Editing an antibody against a Streptococcus TetR/AcrR regulator

The starting design is an antibody Fv that sits against a helical face and nearby loops of its target, a TetR/AcrR family transcriptional regulator from Streptococcus. All structures and outcomes here are computed predictions, untested by experiment.

Target sequence: MRKEALTETQKDIQQAFITLWGTIPANKIRVKGVCEATPIARSTFYTYYDSIEELKADIEERTIQDLVAINRKLFRRPIQQVTDILFVETTLAYVTAHHHIFHAFLVAQTNLAFTELWKRAIKEEFSLLFRDNGIRKDDFLLEIFAASVVAAISYQLKKPEMSLDSKDINQLIFKILS

Starting design: VH: QVQLVQSGAEVKKPGSSVKVSCKASGGDILKFAISWVRQAPGQGLEWMGWIIAILDMTNYAQKFQGRVIITADESSNTAYMELNSLKSEDTAVYYCAKNDIRLYFSSDDDDDDQPDIWGQGTMVTVSS VL: DIVLTQTPLSLPVSLGDQASISCRSSQSLLDSNRKIFFHWYLQKPGQSPKLLIYKISNRYSGVPDRFSGSGSGTDFTLKISRVEAEDLGVYFCSQHAIFKSVTFGAGTKLELK

Backbone model:
């Protein structure tokens, strides 16, 4: 399912929200504050979003949809070895390209809704990958695998001086699925 | 071994366009960052832009913004660079070069999946 | 954006000489939040550039140990301990800022006196 492309105004609104999420408590983020930070009139905000919650959900859903689309491109390729699908490397590349969102939601002020959406998406995409290859994996193992991916990324974002080697991450997380 | 094979030399008139192809073998173009670099006769190397197809991302050097289009076709395992509104100063050899995404996120080792492979180059001559 | 300045632009040598090529970046390449990589290439006449040294100091497969790279921050050096005829050509430094840009130095022509 594809969402319509963001307008330039929507991009500005989303950027303002992410900046506020990274700098003030979530319960203090108001439509007024987002409008001032963009800047836009309140009527312009309401052209695109009914509430702060709708804006937040739009950012979350679009981000996760991008990650799912990447995974589906990777998983359509013939798989000879699990490490050859480059899942960890492409996830790290996407996170690096969208650092501001992931840093805000995983480091500056944890967004539990985003974290749960991401883990669910990883679990679903790998469940489909294994099913399509005639393999059944225990639900618990998929749950732990998805949680481990998000934990590794969060750790790297919290400790950028501790550059994690994707080979080590691959070895660790795919051992869960063996 | 990954190899990049480019399309043949072209002679173009000013104001026209050129589209150079770069076909990968021994690897999946979806997993590469493909750069396009040109070299005018007797001059140095000039980066034009790159594409990372798996991320649906392109980025262009400011000098070429609005004139260059870099694409990738997964089914033919081929990247393309199109340069529009050609001028005589666009006469150059055009190279594609790949970088493996793994280079950015893993420690180096001494295997054949090395960070950087270049195509043979494509001469584009723009003359009236 | 990052500018790489190579010195010298021409380096005449005799076979057996030690050669040293410098490359200076307009900005520090040390950034834990950004992946910025520094490489050296050799281009021989009629050929495409070929990787010599990647990530500052790692020799690419098949590159003789007479080549060494060093540096950090803004200053980088390629050294050749004993120049051989096959080493002649143009040397380029480069930086690769992940998802941003690639920059090349102007080149250093290593040539016989």
């Amino acid at each position: 399912m594809r969402k319509e492309a963001l307008t330039e105004t929507q991009k500005d609104i989303q950027q303002a929200f992410i900046t506020l999420w990274g700098t003030i408590p979530a319960n203090k983020i108001r439509v007024k504050g987002v409008c001032e930070a963009t800047p836009i009139a309140r009527s312009t905000f309401y052209t695109y979003y009914d509430s702060i919650e709708e804006l937040k959900a739009d950012i979350e859903e679009r981000t996760i949809q991008d990650l799912v689309a990447i995974n589906r491109k990777l998983f359509r390729r013939p798989i000879q070895q699990v490490t050859d699908i480059l899942f960890v490397e492409t996830t790290l590349a996407y996170v690096t390209a969208h650092h501001h969102i992931f840093h805000a939601f995983l480091v500056a002020q944890t967004n539990l809704a985003f974290t749960e959406l991401w883990k669910r998406a990883i679990k679903e995409e790998f469940s489909l990958l294994f099913r399509d290859n005639g393999i059944r994996k225990d639900d618990f193992l998929l749950e732990i695998f998805a949680a481990s991916v998000v934990a590794a990324i969060s750790y790297q974002l919290k400790k950028p001086e501790m550059s994690l080697d994707s080979k080590d991450i691959n070895q660790l997380i795919f051992k869960i699925l063996s | 071994q990954v190899q990049l094979v480019q399309s043949g030399a072209e002679v173009k008139k000013p104001g026209s366009s050129v589209k150079v192809s770069c076909k990968a073998s021994g690897g999946d173009i979806l997993k590469f960052a493909i750069s396009w670099v040109r070299q005018a006769p007797g001059q140095g190397l000039e980066w034009m832009g790159w594409i990372i197809a798996i991320l649906d991302m392109t980025n262009y050097a400011q000098k070429f913004q609005g004139r260059v289009i870099i694409t990738a076709d997964e089914s033919s395992n081929t990247a393309y660079m199109e340069l529009n509104s050609l001028k005589s100063e666009d006469t150059a050899v055009y190279y594609c070069a790949k970088n493996d995404i793994r280079l950015y996120f893993s420690s180096d080792d001494d295997d054949d999946d090395q960070p950087d492979i270049w195509g043979q180059g494509t001469m584009v001559t723009v003359s009236s | 954006d990052i500018v790489l300045t190579q010195t010298p632009l021409s380096l005449p040598v005799s076979l057996g000489d030690q050669a040293s090529i410098s490359c200076r970046s307009s900005q520090s390449l040390l950034d834990s939040n950004r992946k910025i990589f520094f490489h050296w290439y050799l281009q021989k006449p009629g050929q495409s550039p070929k990787l010599l040294i990647y990530k500052i100091s790692n020799r690419y497969s098949g590159v003789p140990d007479r080549f060494s790279g060093s540096g950090s921050g803004t200053d980088f050096t390629l050294k050749i301990s004993r120049v051989e005829a096959e080493d002649l050509g143009v040397y380029f430094c480069s930086q690769h800022a992940i998802f941003k840009s690639v920059t090349f130095g102007a080149g250093t022509k290593l040539e016989l006196k």

Numbering runs sequentially along each chain, and VH or VL marks the antibody's residues. CDR-H1 lies by target R77 and L86, and CDR-H2 covers helical residues including I70, L74 and Y94. CDR-H3 stretches from target E89 to D165, S166 and K167, while CDR-L3 meets A93, T96 and A97. This design is the first lead.

1. Does the VH S107N variant bind less well than the current lead? Prediction: no, about as well. In CDR-H3, serine hydrogen-bonds to the target's loop residue D165. Asparagine keeps the backbone bond there and its longer amide reaches target S163, but the extra bonding brings no clear benefit. The lead stays.

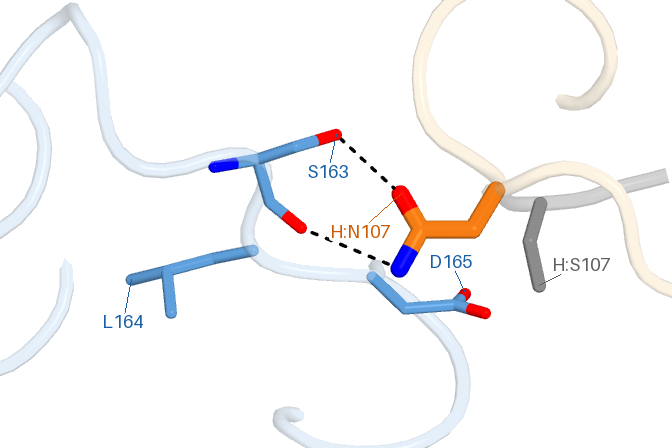
VH S107N beside target S163, L164 and D165, with the old side chain gray, the new one orange and target residues blue. Dashes in these pictures mark polar contacts in a single prediction; the text goes by what most predictions agree on, which may be fewer bonds.

2. Would VH S107T with VL S32D be a step backward? Prediction: no, more like standing still. Threonine retains serine's hydroxyl and its bonds to target D165. In CDR-L1, aspartate gives up serine's contact with target P160, which appears dispensable. Neither edit is kept.

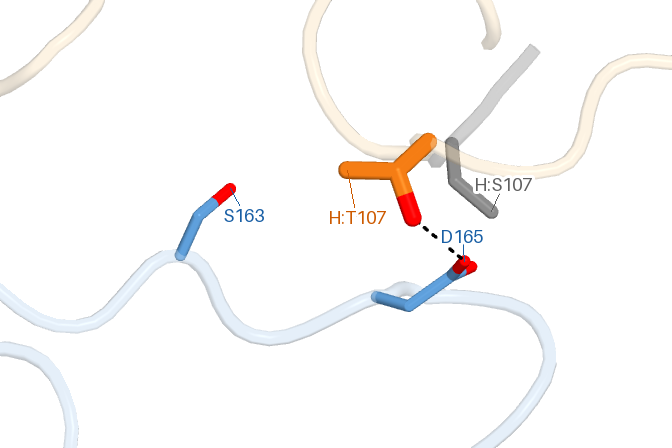
VH S107T with target S163 and D165.

3. Gain, loss or no change from VH I54L with VL F99Q? Prediction: a large loss. In CDR-H2, leucine meets the same target residues as isoleucine: I70, K73, L74 and T90. In CDR-L3, glutamine replaces an aromatic ring lying over target A93, T96 and A97, and hydrogen-bonds to the helix backbone. VH F105 loses its backbone pairing with target S166. A polar amide may suit this patch poorly, though leucine's different branching could also matter. Both are dropped.

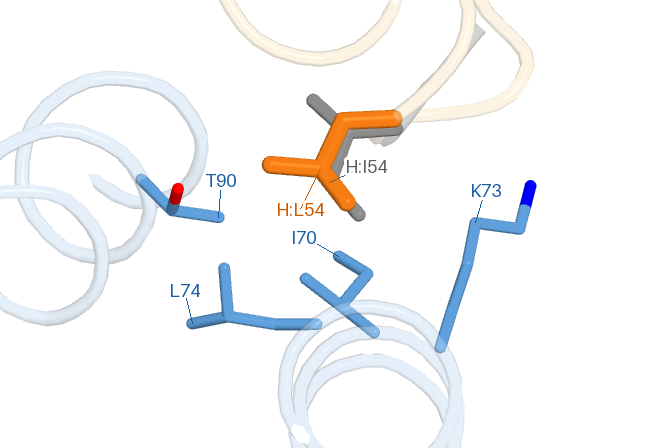
VH I54L among target I70, K73, L74 and T90.

4. Does VL F99L lose or gain affinity? Prediction: neither. Leucine covers target A93, T96 and A97 as phenylalanine does, although VL S32 slips off target P160. A sizeable aliphatic side chain can apparently stand in for the ring. The lead keeps phenylalanine.

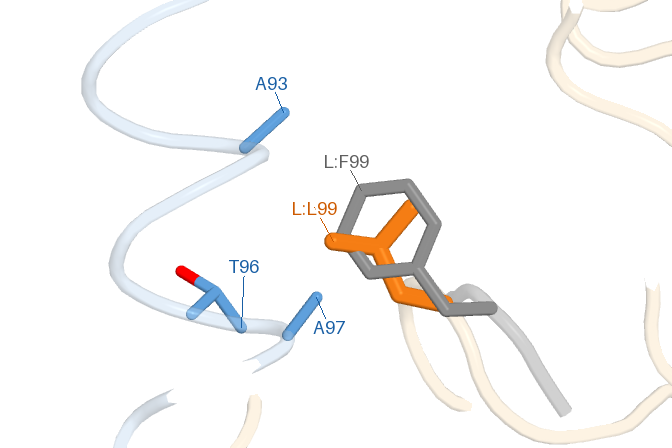
VL F99L against target A93, T96 and A97.

5. Do VH I101L and VL R34G together raise, lower or preserve binding? Prediction: they raise it. In CDR-H3, isoleucine rests against target E89, whereas leucine only grazes E89 and T90. In CDR-L1, arginine has no lasting partner and glycine just brushes target P160. The salt bridge from VH E74 to target R77 disappears. These contacts do not explain the gain, and both edits enter the lead.

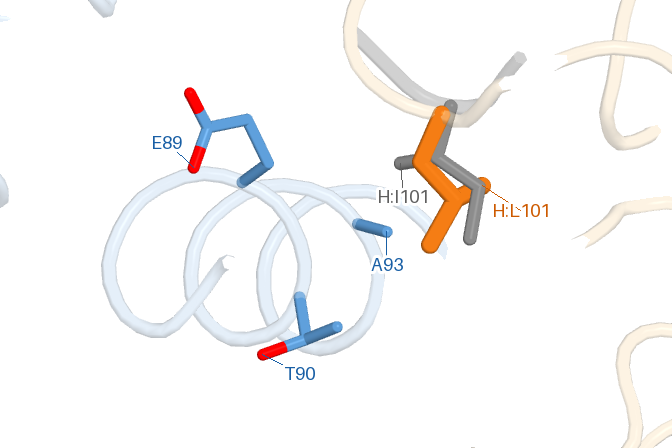
VH I101L near target E89, T90 and A93.

6. Does the variant with VH S107N, VH Q114G and VL H96N bind less well than the current lead? Prediction: no, it binds better. Asparagine at VH 107 lies against target D165 and keeps the backbone hydrogen bond. The other positions, in CDR-H3 and CDR-L3, make no stable target contact before or after. Since S107N alone was neutral earlier, loop shaping by the other edits may contribute. All three are carried forward.

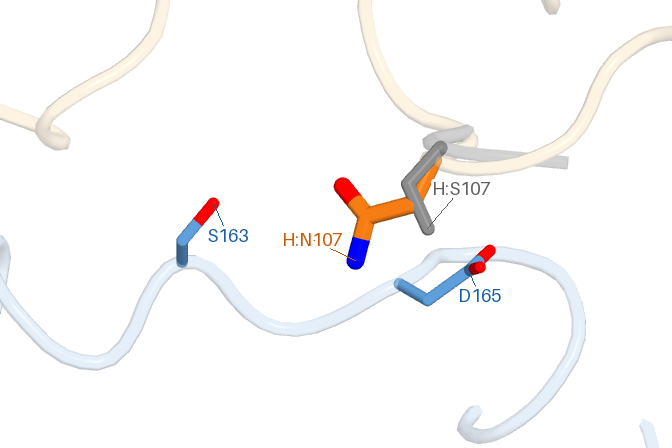
VH S107N with target S163 and D165.

7. Would VH K31L with VH F32Y be a step backward? Prediction: no, a step forward. In CDR-H1, lysine bonds to the backbone of target D84 and touches L86. Leucine keeps only the L86 contact, plausibly a better match between two nonpolar side chains. Neither ring at VH 32 engages the target, and VH E74 regains its bridge to target R77. The credit cannot be divided, and both edits stay.

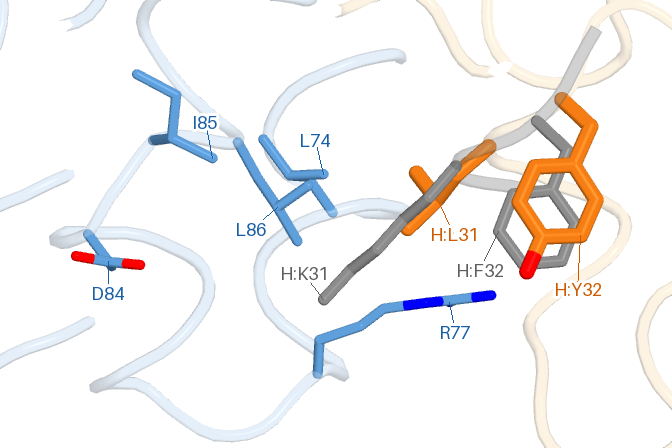
VH K31L and F32Y near target L74, R77, D84, I85 and L86.

8. Gain, loss or no change from VL K35P with VL F99P? Prediction: a large loss. In CDR-L1, proline contacts target T96 where lysine only skimmed S163. At VL 99, proline abandons most of the ring's patch, just grazing target A97. VH F105 loses its hydrogen bonds to target S166. Lost coverage and proline's constrained backbone are both plausible causes. The lead is unchanged.

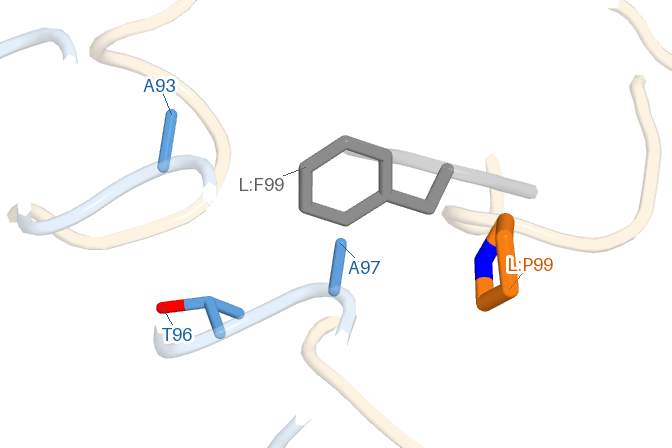
VL F99P by target A93, T96 and A97.

9. Does VH L55W with VL K35L lose or gain affinity? Prediction: it loses a great deal. In CDR-H2, tryptophan adds target I70 and A97 to leucine's contacts with A93 and Y94, while VL 35 loses its faint touch on S163. The antibody shifts, parting VH M57 from target A97 and breaking VH F105's backbone pairing with S166. The indole may be too bulky for the original fit. Both edits are discarded.

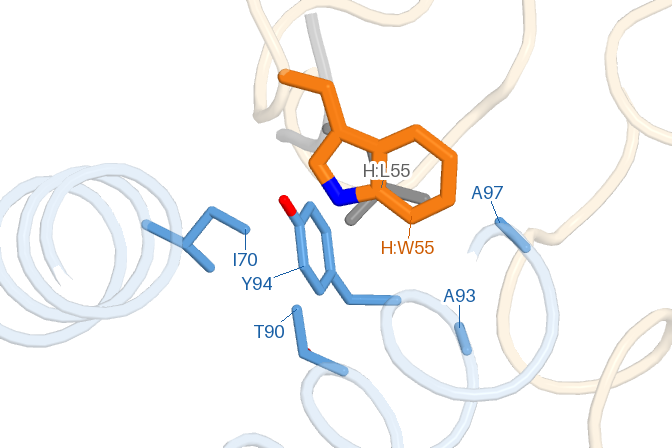
VH L55W among target I70, T90, A93, Y94 and A97.

10. Do VH L101I and VH N107S together raise, lower or preserve binding? Prediction: they lower it. Both restore starting residues. In the current lead, asparagine bonds to target S163 and D165, but serine reaches only D165. Isoleucine grazes target A93 alone, where leucine also brushes E89 and T90, and VH D108 loses a salt bridge to target K167. Either reversal could be responsible, and neither is kept.

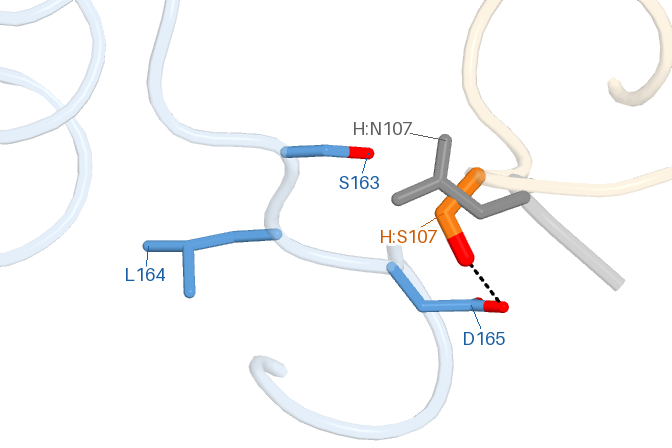
VH N107S beside target S163, L164 and D165.

11. Does the variant with VH M57K, N107S and D112N bind less well than the current lead? Prediction: yes, less well. Lysine keeps methionine's CDR-H2 contact with target A97 but brings a charge to that nonpolar spot, which may be costly. Serine again forfeits target S163, and VH 112 in CDR-H3 has no lasting partner either way. No single cause is isolated, and the lead stands.

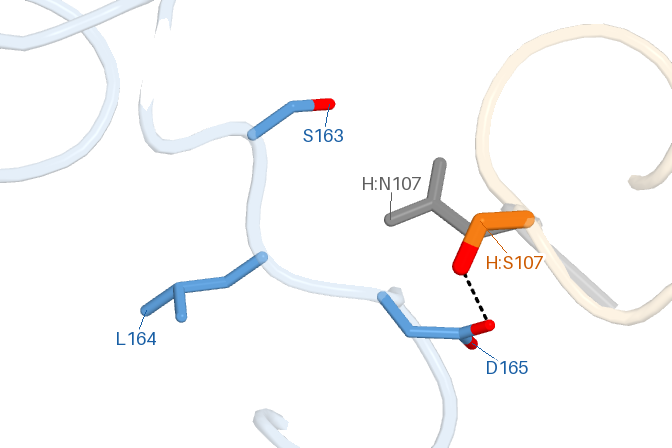
VH N107S with target S163, L164 and D165.

12. Would VH S106T with VH N107S be a step backward? Prediction: no, more like standing still. Threonine, with its extra methyl, settles against target K167, which serine only skims. VH 107 retains just its backbone bond to target D165. Either threonine compensates or asparagine's bonds to target S163 matter little. Neither edit is adopted.

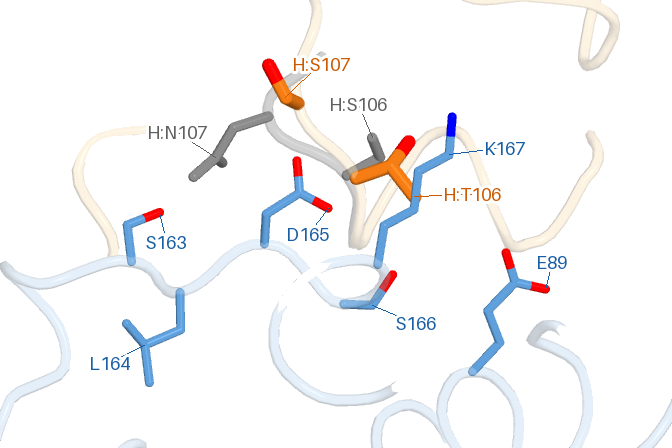
VH S106T and N107S near target E89 and S163 through K167.

13. Gain, loss or no change from VH L101Y with VL F99N? Prediction: a loss. Tyrosine turns leucine's light touch into firm contact with target T90 and A93, hydrogen-bonding to T90. However, the small, polar asparagine leaves phenylalanine's patch, and VH F105 loses target L92 and its bonds to S166. Uncovering that patch may outweigh anything tyrosine adds. Both are set aside.

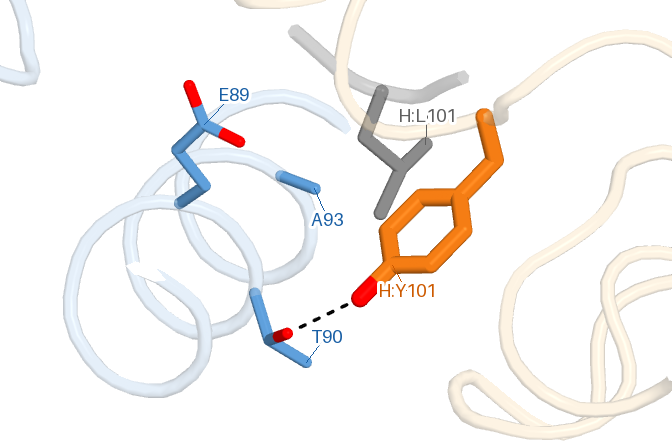
VH L101Y near target E89, T90 and A93.

14. Does VL D31E lose or gain affinity? Prediction: it gains. Neither acid at this CDR-L1 position has a stable target contact, so the extra methylene presumably acts indirectly. VH L101 and R102 close on target E89, and VH Y104 meets T96, although some contacts with target A97, S166 and K167 fade. The edit joins the lead.

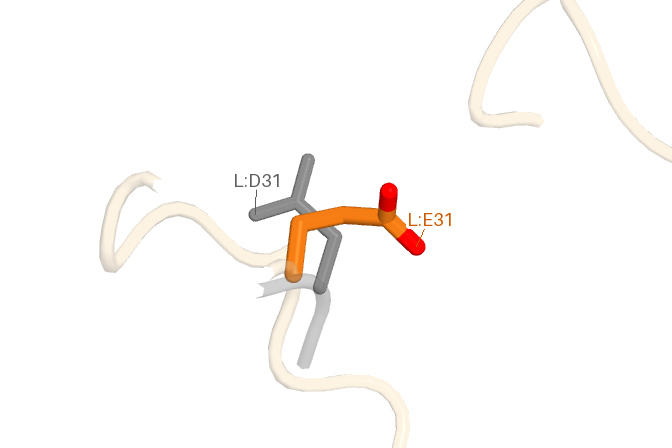
VL D31E, with no target residue close enough to be drawn.

15. Do VH A53Y and VL F99V together raise, lower or preserve binding? Prediction: they lower it sharply. In CDR-H2, tyrosine only grazes target K73, as alanine does. Valine touches target T96 and A97 but lets go of A93. VH L101 and R102 lose contacts with target E89, and VH D100 comes close to that acid, where like charges may repel. Neither edit is retained.

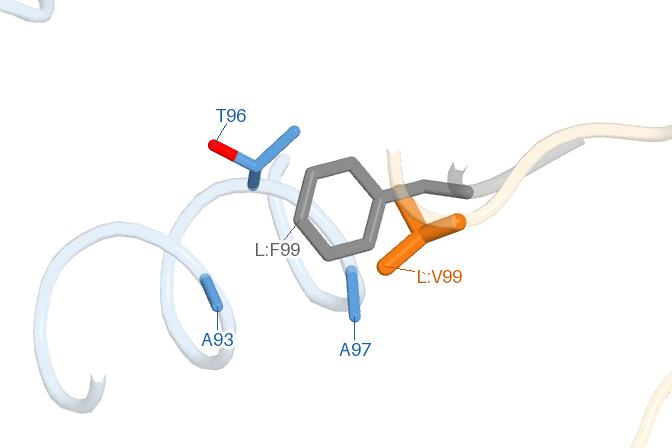
VL F99V by target A93, T96 and A97.

16. Does the variant with VL F99V alone bind less well than the current lead? Prediction: yes, less well. Phenylalanine spans target A93 and T96, whereas valine reaches only T96. Since leucine was tolerated earlier, valine is probably too short. The milder loss here suggests that VH A53Y added to the damage in the previous design. The edit is dropped.

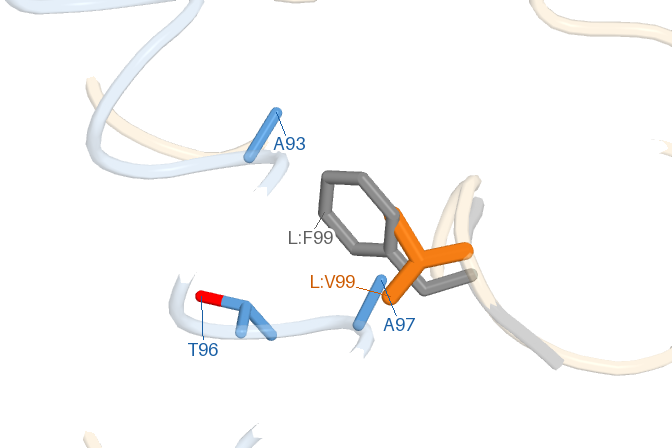
VL F99V with target A93, T96 and A97.

The best design overall is design 14, predicted to bind far better than the start, with a confidently modelled interface. It carries VH K31L, F32Y, I101L, S107N and Q114G, and VL D31E, R34G and H96N.

Final design: VH: QVQLVQSGAEVKKPGSSVKVSCKASGGDILLYAISWVRQAPGQGLEWMGWIIAILDMTNYAQKFQGRVIITADESSNTAYMELNSLKSEDTAVYYCAKNDLRLYFSNDDDDDDGPDIWGQGTMVTVSS VL: DIVLTQTPLSLPVSLGDQASISCRSSQSLLESNGKIFFHWYLQKPGQSPKLLIYKISNRYSGVPDRFSGSGSGTDFTLKISRVEAEDLGVYFCSQNAIFKSVTFGAGTKLELK

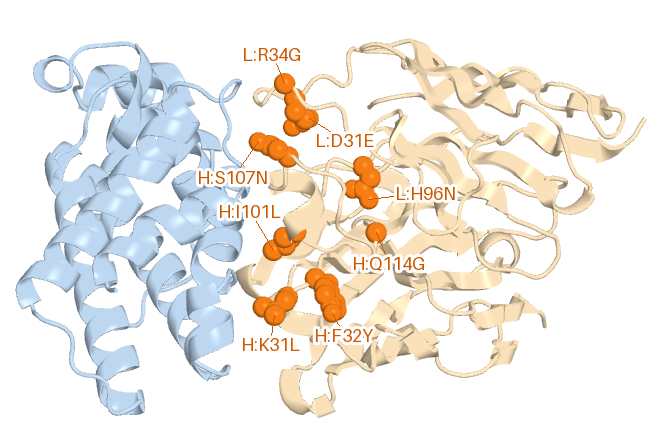
The final complex, with the target pale blue, the binder pale orange and side chains that differ from the start as orange spheres.

For this target, the predictions favor nonpolar coverage of the helical face. VL 99 needs a sizeable hydrophobe, phenylalanine or leucine, over target A93 and T96. The best design also sets VH I54 against target I70, K73, L74 and T90, VH L55 against A93 and Y94, VH M57 against A97 and VH L31 against L86. VH L101 and R102 meet target E89, and VH F105 covers L92, A93 and T96.

At the edges, the favored design is polar. The acids VH D28 and E74 pair with target R77, and VH 106 and 107 offer small hydrogen-bonding residues to the loop around D165. The backbone pairing of VH F105 with target S166 looks worth protecting, since several weaker designs lose it.

The predictions argue against valine at VL 99. Less certainly, because they come with other edits, they disfavor polar residues or proline there, bulky rings at VH 53 and 55, and lysine at VH 57. Extra contacts alone do not ensure a predicted gain, while a conservative edit just outside the interface, such as VL D31E, can bring one.